# An antibody Fv against a YCII-related domain protein

Target, a YCII-related domain-containing protein from Fundidesulfovibrio: MQADQTYLMLFEPNRPDFLQTMTDEERSVMTAHGAHCRELAAQGRVVLLGVCTDGAYGVLVFRAQSPEESRAFFEADPAVRAGIVTPRLHPFQVAMP

Starting Fv: VH: EVQLLESGGGLVQPGGSLRLSCAASGFTYSLYDAMWVRQAPGKGLEWVSGINGIWRFTVYADSVKGRFTISRDNSKNTLYLQMNSLRAEDTAVYYCAYQGFSLELNKLIIIWGQGTMVTVSS VL: DIQMTQSPSTLSASVGDRVTITCRASQSVGSHLAWYQQKPGKAPKLLIYKASTLDSGVPSRFSGSGSGTEFTLTISSLQPDDFATYYCQQLYTPYTFGQGTKVEIK

Co-folded model of the target and the binder:
Amino acid sequence: MQADQTYLMLFEPNRPDFLQTMTDEERSVMTAHGAHCRELAAQGRVVLLGVCTDGAYGVLVFRAQSPEESRAFFEADPAVRAGIVTPRLHPFQVAMP
Amino acid sequence: EVQLLESGGGLVQPGGSLRLSCAASGFTYSLYDAMWVRQAPGKGLEWVSGINGIWRFTVYADSVKGRFTISRDNSKNTLYLQMNSLRAEDTAVYYCAYQGFSLELNKLIIIWGQGTMVTVSS
Amino acid sequence: DIQMTQSPSTLSASVGDRVTITCRASQSVGSHLAWYQQKPGKAPKLLIYKASTLDSGVPSRFSGSGSGTEFTLTISSLQPDDFATYYCQQLYTPYTFGQGTKVEIK
Repeated sequence: MQADQTYLMLFEPNRPDFLQTMTDEERSVMTAHGAHCRELAAQGRVVLLGVCTDGAYGVLVFRAQSPEESRAFFEADPAVRAGIVTPRLHPFQVAMP
Repeated sequence: EVQLLESGGGLVQPGGSLRLSCAASGFTYSLYDAMWVRQAPGKGLEWVSGINGIWRFTVYADSVKGRFTISRDNSKNTLYLQMNSLRAEDTAVYYCAYQGFSLELNKLIIIWGQGTMVTVSS
Repeated sequence: DIQMTQSPSTLSASVGDRVTITCRASQSVGSHLAWYQQKPGKAPKLLIYKASTLDSGVPSRFSGSGSGTEFTLTISSLQPDDFATYYCQQLYTPYTFGQGTKVEIK
């Protein structure tokens, strides 16, 4: 049996006014970030995807088979690779939907 | 059933304004990327503007920056395009479109409206 | 911005022919590519998304392949209903289209 675990990924923008001050280049990278997240959803791995409306975090709750796989998912994210968000990864348990 | 319906097109003089609407039914589209795409008579498809569904920022093609404003009213499930300072080259059929992954349907959704004609002519 | 280049611009073929249309991106878009069919006076119709996934209700004679920068749409046996203009669109960054390929039936 596959022992999938749930993880919380936080994507913290590199500055506090990011949502209001994105450059065209950053908007393009964040569009690619959205495509990356939707690919995980297409694999059936996404529990929740959202964004704090005050710009504090993008939030992804997802399933992976190991901590190593969970880390590989965010390391491939275009926004992480471009350095415009800082990822933080935690094991997570959903208490209520 | 999921449907998109554009409205608000018509004949307008250069320098004028129009507001296009795109009413969505069937799903709540607040997390989907929303966009306007136009097609001048006899020409290809040209992306005009969009709203990113996840981070909610707006993007514009260079040809319309400063003149067009995209917006969305989630309470009405309606996408808008405010077009100001219209020019003859803005003459086109304008389509709205959405794309995103539906967790409810477990599939990628890409949906187009039927289009609304905008004619900018003296 | 990612530019999309289609070839050929126009293609003449007979019913039953295998038709191939190519689309090239100026930068990698992964698998984030859609193909559309458009007939005169109508909205574009989605054929293929994620480069190779056939949309529901699209005939199996349509197929897509490719990833990164090179993509193809293939019609294995052209039918009279397939004369139309075909567009690719990248869905990785803000969304650009190819110029279109008009398929004419001889």

The site centred on a helical stretch of the target from D24 to A42, flanked by nonpolar residues such as P13, L19 and V51. The heavy CDR-H2 loop lay against these and M30, light CDR-L3 met target S28, T31 and A32, and heavy D33 formed a salt bridge with target R38.

All structures and outcomes were computed, not measured by experiment. Residues are numbered sequentially along each chain, and the baseline is the best design at the time of each trial.

## 1. Heavy F57Y and L103V

Heavy F57, in CDR-H2, packed against target M22, R27 and M30; heavy L103, in CDR-H3, had no steady contact. When both substitutions were put in, predicted affinity fell.

Y57 kept the packing and added hydrogen bonds to target T31, while V103 stayed unengaged. However, heavy W55 lost its contacts with target P13 and H33. The new bonds may have come at the cost of the neighbouring fit, though neither substitution was isolated.

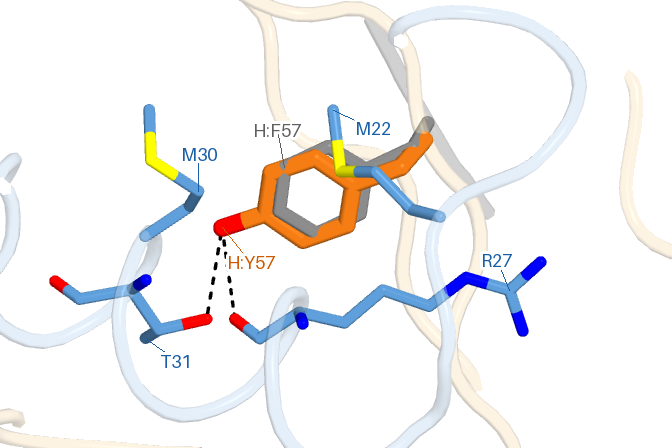
Heavy F57Y beside target M22, R27, M30 and T31, with the old side chain gray, the new one orange and target residues blue. These views use one predicted model apiece and draw its polar contacts as dashes; only those that persist from model to model count as bonds in the text.

## 2. Heavy Q99S and light P94A

Heavy Q99, in CDR-H3, only grazed target R38, and light P94, in CDR-L3, rested on target S28 and T31. The pair was expected to weaken the complex greatly.

No reliable binding pose emerged. Both side chains became smaller, so lost packing or looser loops are plausible causes.

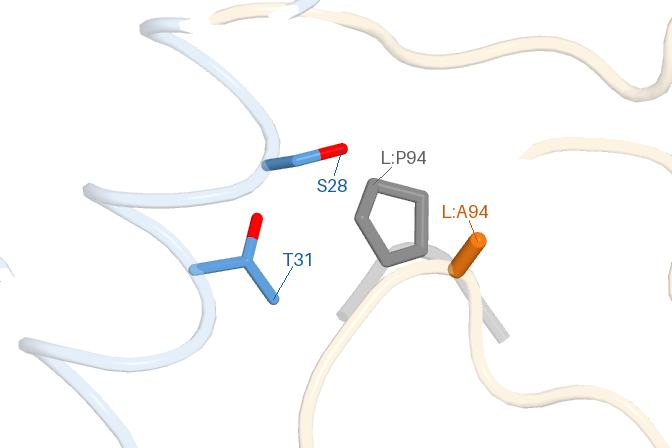
Light P94A beside target S28 and T31.

## 3. Light Y95P

Light Y95, in CDR-L3, packed against target T31. Given proline there, predicted binding dropped sharply.

The Fv could not be placed with confidence. Proline removes the aromatic ring and constrains the backbone, and either effect could have disturbed the loop.

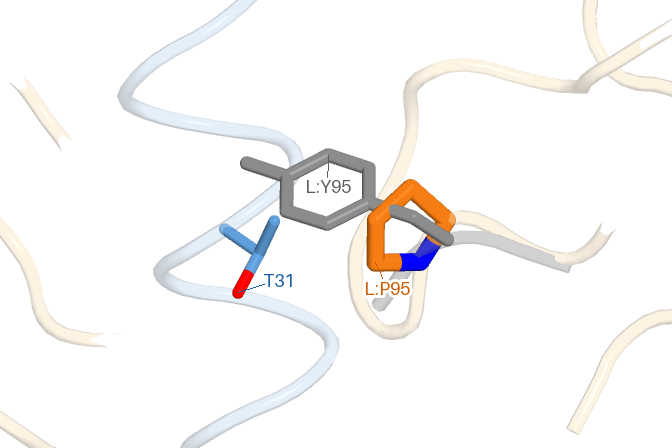
Light Y95P beside target T31, with the variant laid onto the earlier design's pose.

## 4. Heavy Q99L

Heavy Q99 lay at the fringe of target R38. With leucine in its place, predicted affinity rose greatly, and the variant became the baseline.

L99 itself still hardly touched R38. Around it, heavy F101 gained packing on that arginine, the light L91 backbone formed a hydrogen bond to it, and heavy I54 reached target V51. The heavy D33 salt bridge and the bond from heavy W55 to target H33 disappeared. Leucine probably acted indirectly, by settling the surrounding loops.

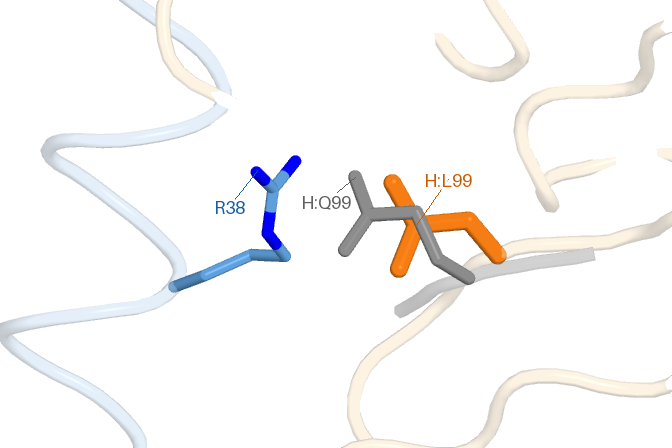
Heavy Q99L beside target R38.

## 5. Heavy L103M, light H32P and Y92V

In the new baseline, heavy L103 touched target A41 and V46. Light H32, in CDR-L1, met target A35, and light Y92, in CDR-L3, held target A32 through packing and a backbone hydrogen bond. Together, the substitutions were expected to weaken the complex severely.

M103 moved to target A35, P32 made no steady contact, and V92 only brushed target S28 and T31. The light chain appeared to have slipped along the helix, though no single substitution could be blamed.

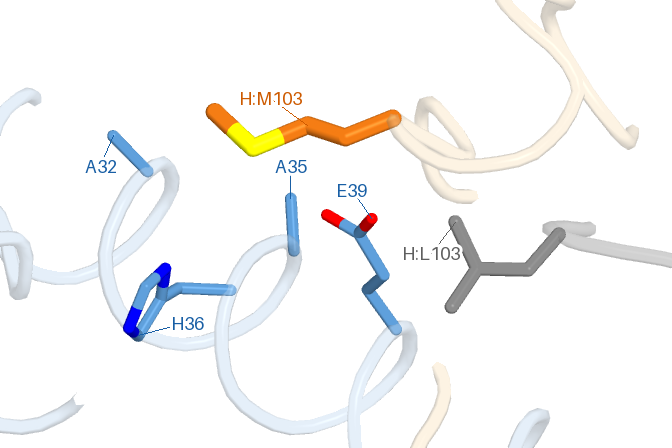
Heavy L103M near target A32, A35, H36 and E39, with the old binder laid onto the new pose.

## 6. Heavy F57E

Heavy F57 lay against target M22, R27 and M30. Modelled binding, given glutamate there, dropped steeply.

No dependable pose remained. Although a carboxylate might pair with R27, two methionines and the aliphatic stem of an arginine probably suit a nonpolar ring better.

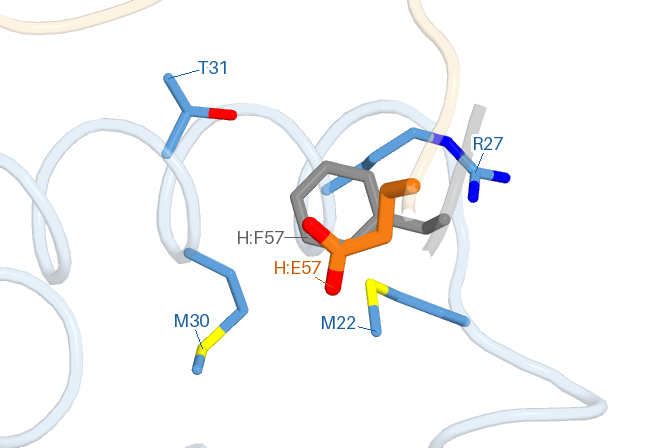
Heavy F57E beside target M22, R27, M30 and T31.

## 7. Light Y95L

The ring of light Y95 rested on target T31. When leucine was put in, predicted affinity fell a long way.

L95 had no steady contact, light P94 left the target, and light Y92 lost its backbone bond to target A32. New hydrogen bonds elsewhere and the returning heavy D33 salt bridge did not compensate. Hydrophobicity alone seemed insufficient; the tyrosine probably helped position CDR-L3.

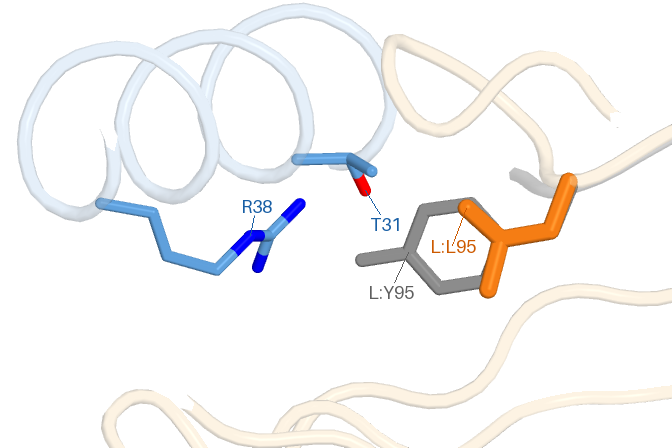
Light Y95L near target T31 and R38.

## 8. Light L91Y, P94S and Y95Q

In light CDR-L3, the L91 backbone bonded to target R38, P94 touched target S28 and T31, and Y95 also met T31. The combination was expected to leave the complex much weaker.

The model gave no trustworthy arrangement. Losing Y95 may have been enough, as in trials 3 and 7, but the other substitutions could have contributed.

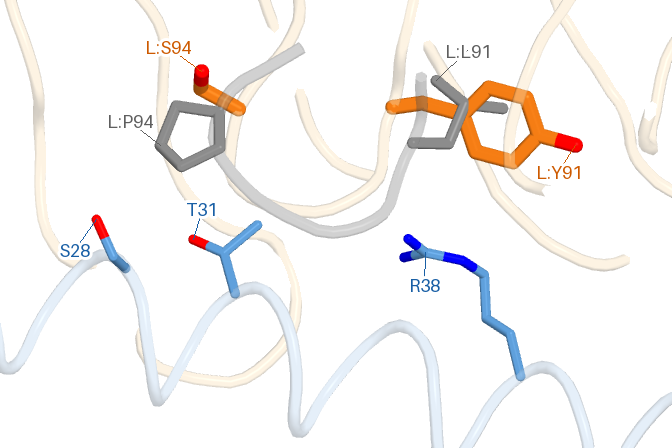
Light P94S and L91Y near target S28, T31 and R38.

## 9. Heavy I54A and light P94M

Heavy I54, in CDR-H2, packed against target L49 and V51, while light P94 sat on target S28 and T31. Given both substitutions, predicted binding rose, and both were carried forward.

Each new side chain made only glancing contact. The gains lay nearby: heavy W55 reached target F18, light Y92 reached target P78, and light T93 hydrogen-bonded to the target S28 backbone. Less bulk at heavy 54 or more flexibility at light 94 may have let these neighbours settle.

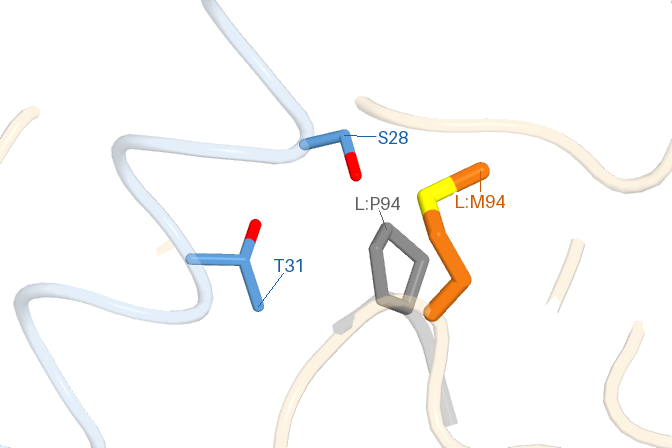
Light P94M beside target S28 and T31.

## 10. Heavy F101Y

Heavy F101, in CDR-H3, covered target R38, A41 and A42. With tyrosine there, predicted affinity roughly held, and the baseline was kept.

Y101 made the same contacts, and light Y95 gained a hydrogen bond to target R38. The shared ring apparently did the work, with the hydroxyl merely tolerated.

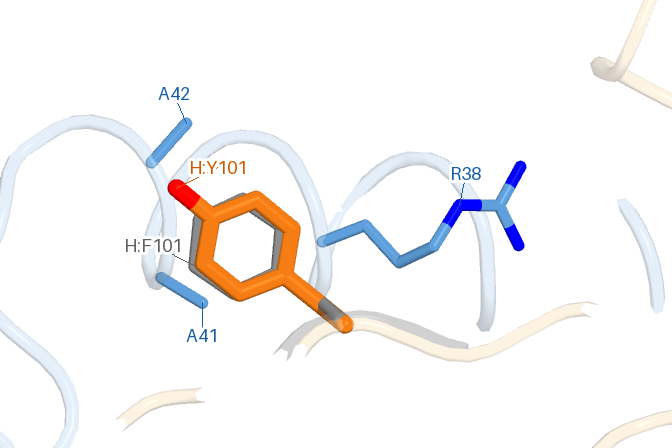
Heavy F101Y beside target R38, A41 and A42.

## 11. Heavy F57D and light K50R

Heavy F57 occupied the patch formed by target M22, R27 and M30, and light K50, in CDR-L2, skimmed target A42. These substitutions were expected to weaken the complex greatly.

The pose became uncertain. Aspartate probably suited the patch no better than glutamate had, leaving the effect of K50R unknown.

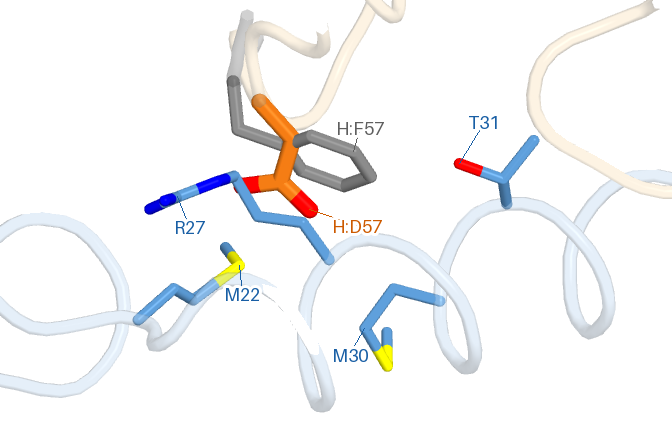
Heavy F57D beside target M22, R27, M30 and T31, with the variant laid onto the earlier design's pose.

## 12. Heavy L103F and light Y92F

Heavy L103 touched target V46. Light Y92 packed against target A32 and P78 and bonded to the A32 backbone. Predicted binding, given the two phenylalanines, dropped.

F92 preserved the tyrosine's contacts. F103 touched target A41 as well as V46, but heavy F101 lost its packing on target R38, which heavy L99 took up. The larger residue at 103 may have rearranged CDR-H3 unfavourably.

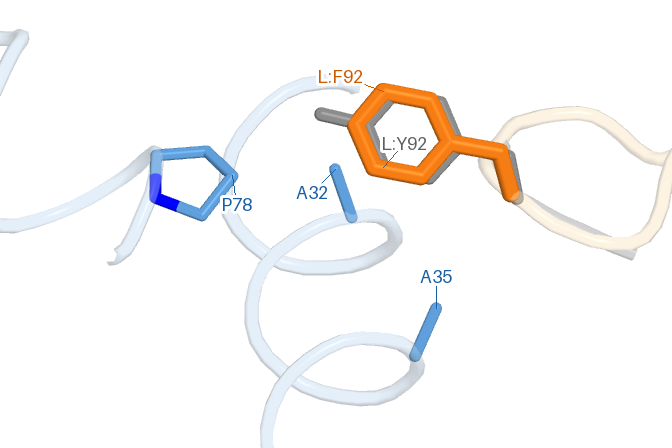
Light Y92F beside target A32, A35 and P78.

## 13. Heavy G53A, light H32N and Y92F

Heavy G53, in CDR-H2, had no steady contact, light H32 lay on target A35, and light Y92 held target A32 and P78. When all three substitutions were put in, predicted affinity rose, giving a new baseline.

N32 exchanged packing on A35 for a hydrogen bond to target E39, a natural partner for an amide donor. F92 kept its contacts. A53 remained off the target but may have stiffened its loop, where heavy R56 now touched target T53. Light M94 also settled on target S28. The credit could not be divided among the three.

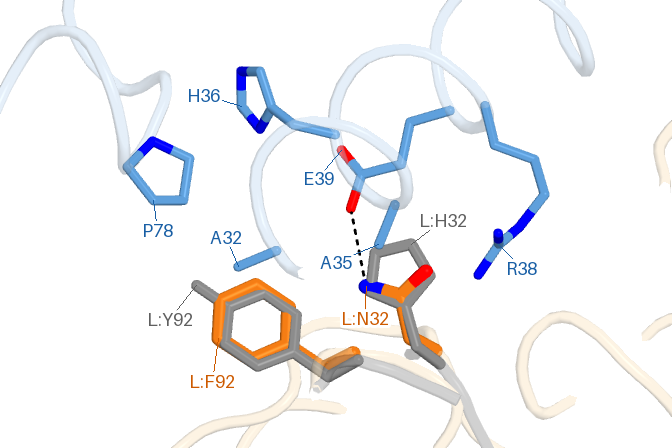
Light Y92F and H32N near target A32, A35, R38, E39 and P78.

## 14. Heavy A54S and L103F, light S31L

Heavy A54 grazed target V51, heavy L103 packed against target A41 and V46, and light S31, in CDR-L1, had no steady partner. The set was expected to weaken the complex.

S54 packed on V51, F103 kept the leucine's contacts, and light L31 stayed unengaged. Heavy R56 left target T53. As in trial 12, heavy F101 ceded target R38 to heavy L99, which cast suspicion on L103F without isolating it.

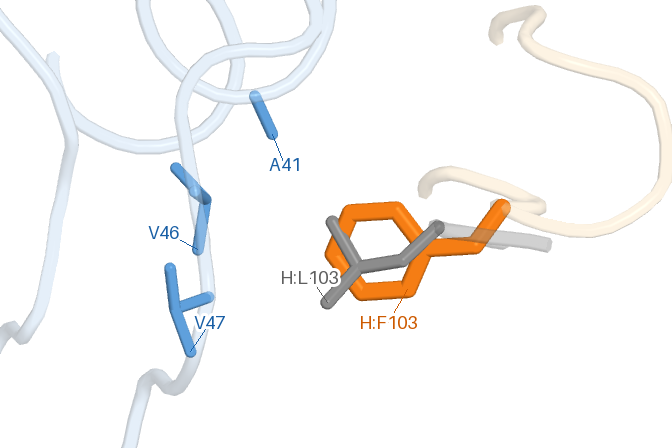
Heavy L103F beside target A41, V46 and V47.

## 15. Heavy W55L

Heavy W55, in CDR-H2, spanned target P13, F18, L19, M30, V51 and G58. Given leucine there, computed binding dropped.

L55 retained only M30 and V51, and heavy R56 lost target T53. Leucine matched the pocket's nonpolar character but was probably too small to fill it.

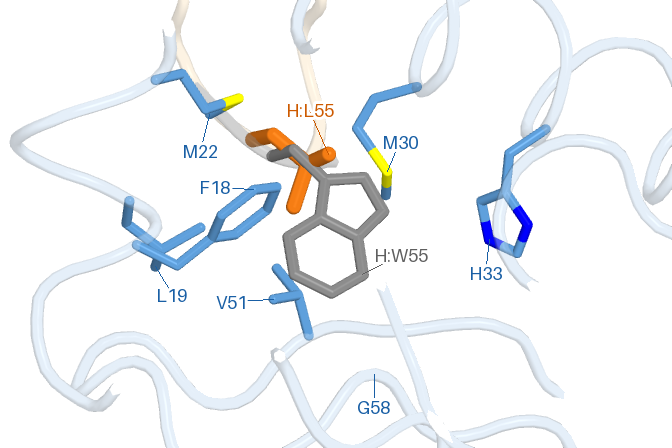
Heavy W55L among target F18, L19, M22, M30, H33, V51 and G58.

## 16. Heavy F57M and light Y95I

Heavy F57 packed against target M22, R27 and M30, and light Y95 against target T31. With both rings replaced, predicted affinity fell sharply.

No convincing pose was found. Both replacements were hydrophobic, suggesting that ring shape mattered at one or both positions.

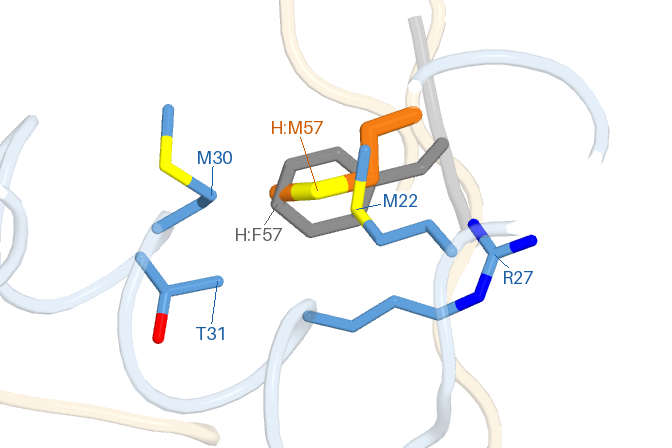
Heavy F57M beside target M22, R27, M30 and T31.

## 17. Light S31H, N32D and F92M

Light S31 made no steady contact, light N32 bonded to target E39, and light F92 held target A32 and P78. The three substitutions were expected to weaken the complex severely.

The Fv had no well-defined placement. Aspartate would set a negative charge against E39, and methionine would remove a flat packing surface; either might explain the loss.

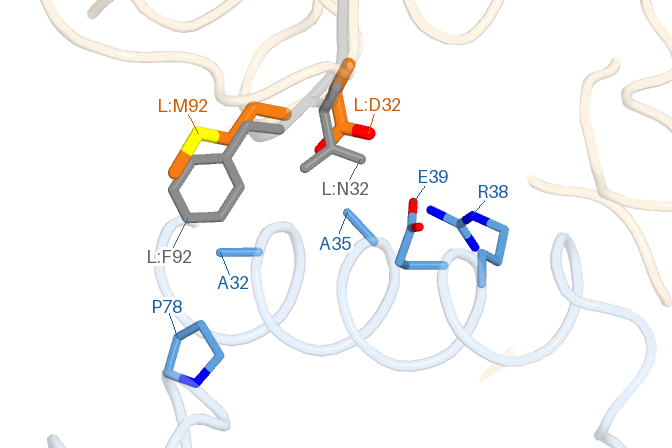
Light F92M and N32D near target A32, A35, R38, E39 and P78.

## 18. Heavy R56K and light L91K

Heavy R56 touched target T53, and the light L91 backbone bonded to target R38. Predicted binding, given both lysines, dropped steeply.

The model could not settle on a pose. A positive charge near R38 was the likelier problem, although R56K was not tested separately.

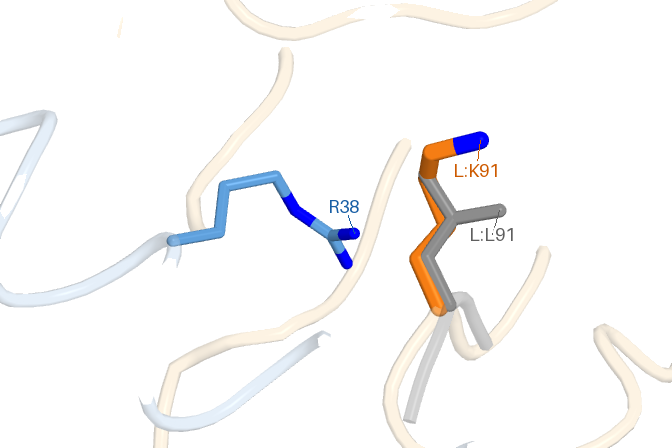
Light L91K beside target R38, with the variant laid onto the earlier design's pose.

## The resulting design

The best design came from trial 13 and carried heavy G53A, I54A and Q99L with light H32N, Y92F and P94M. It had a confidently modelled interface and was predicted to bind far better than the start.

Final Fv: VH: EVQLLESGGGLVQPGGSLRLSCAASGFTYSLYDAMWVRQAPGKGLEWVSGINAAWRFTVYADSVKGRFTISRDNSKNTLYLQMNSLRAEDTAVYYCAYLGFSLELNKLIIIWGQGTMVTVSS VL: DIQMTQSPSTLSASVGDRVTITCRASQSVGSNLAWYQQKPGKAPKLLIYKASTLDSGVPSRFSGSGSGTEFTLTISSLQPDDFATYYCQQLFTMYTFGQGTKVEIK

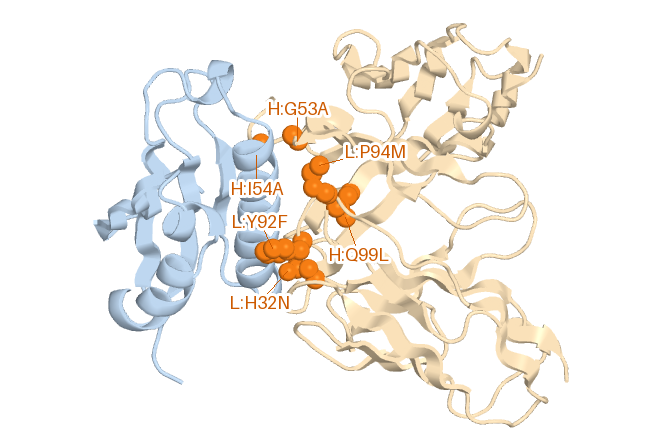
The whole final complex, with the target pale blue, the binder pale orange and side chains that differ from the start as orange spheres.

## What the target wants

The predictions favoured an interface carried by aromatic rings: heavy W55 in the pocket around target L19, M30 and V51, heavy F57 on target M22, R27 and M30, and light Y95 on target T31. Either phenylalanine or tyrosine served at heavy 101, over target R38, A41 and A42, and at light 92, against target A32 and P78.

Around these rings, the favoured design had leucine at heavy 99 and 103, alanine at heavy 53 and 54, methionine at light 94, and a neutral hydrogen-bond donor at light 32 facing target E39. Backbone bonds from light CDR-L3 to target A32 and R38 accompanied the packing, whereas the heavy D33 salt bridge appeared dispensable.

The predictions argued against acids at heavy 57, a smaller residue at heavy 55, and every tested replacement of light Y95. Less certainly, since they came only in combinations, they disfavoured phenylalanine at heavy 103 and like charges beside target R38 or E39.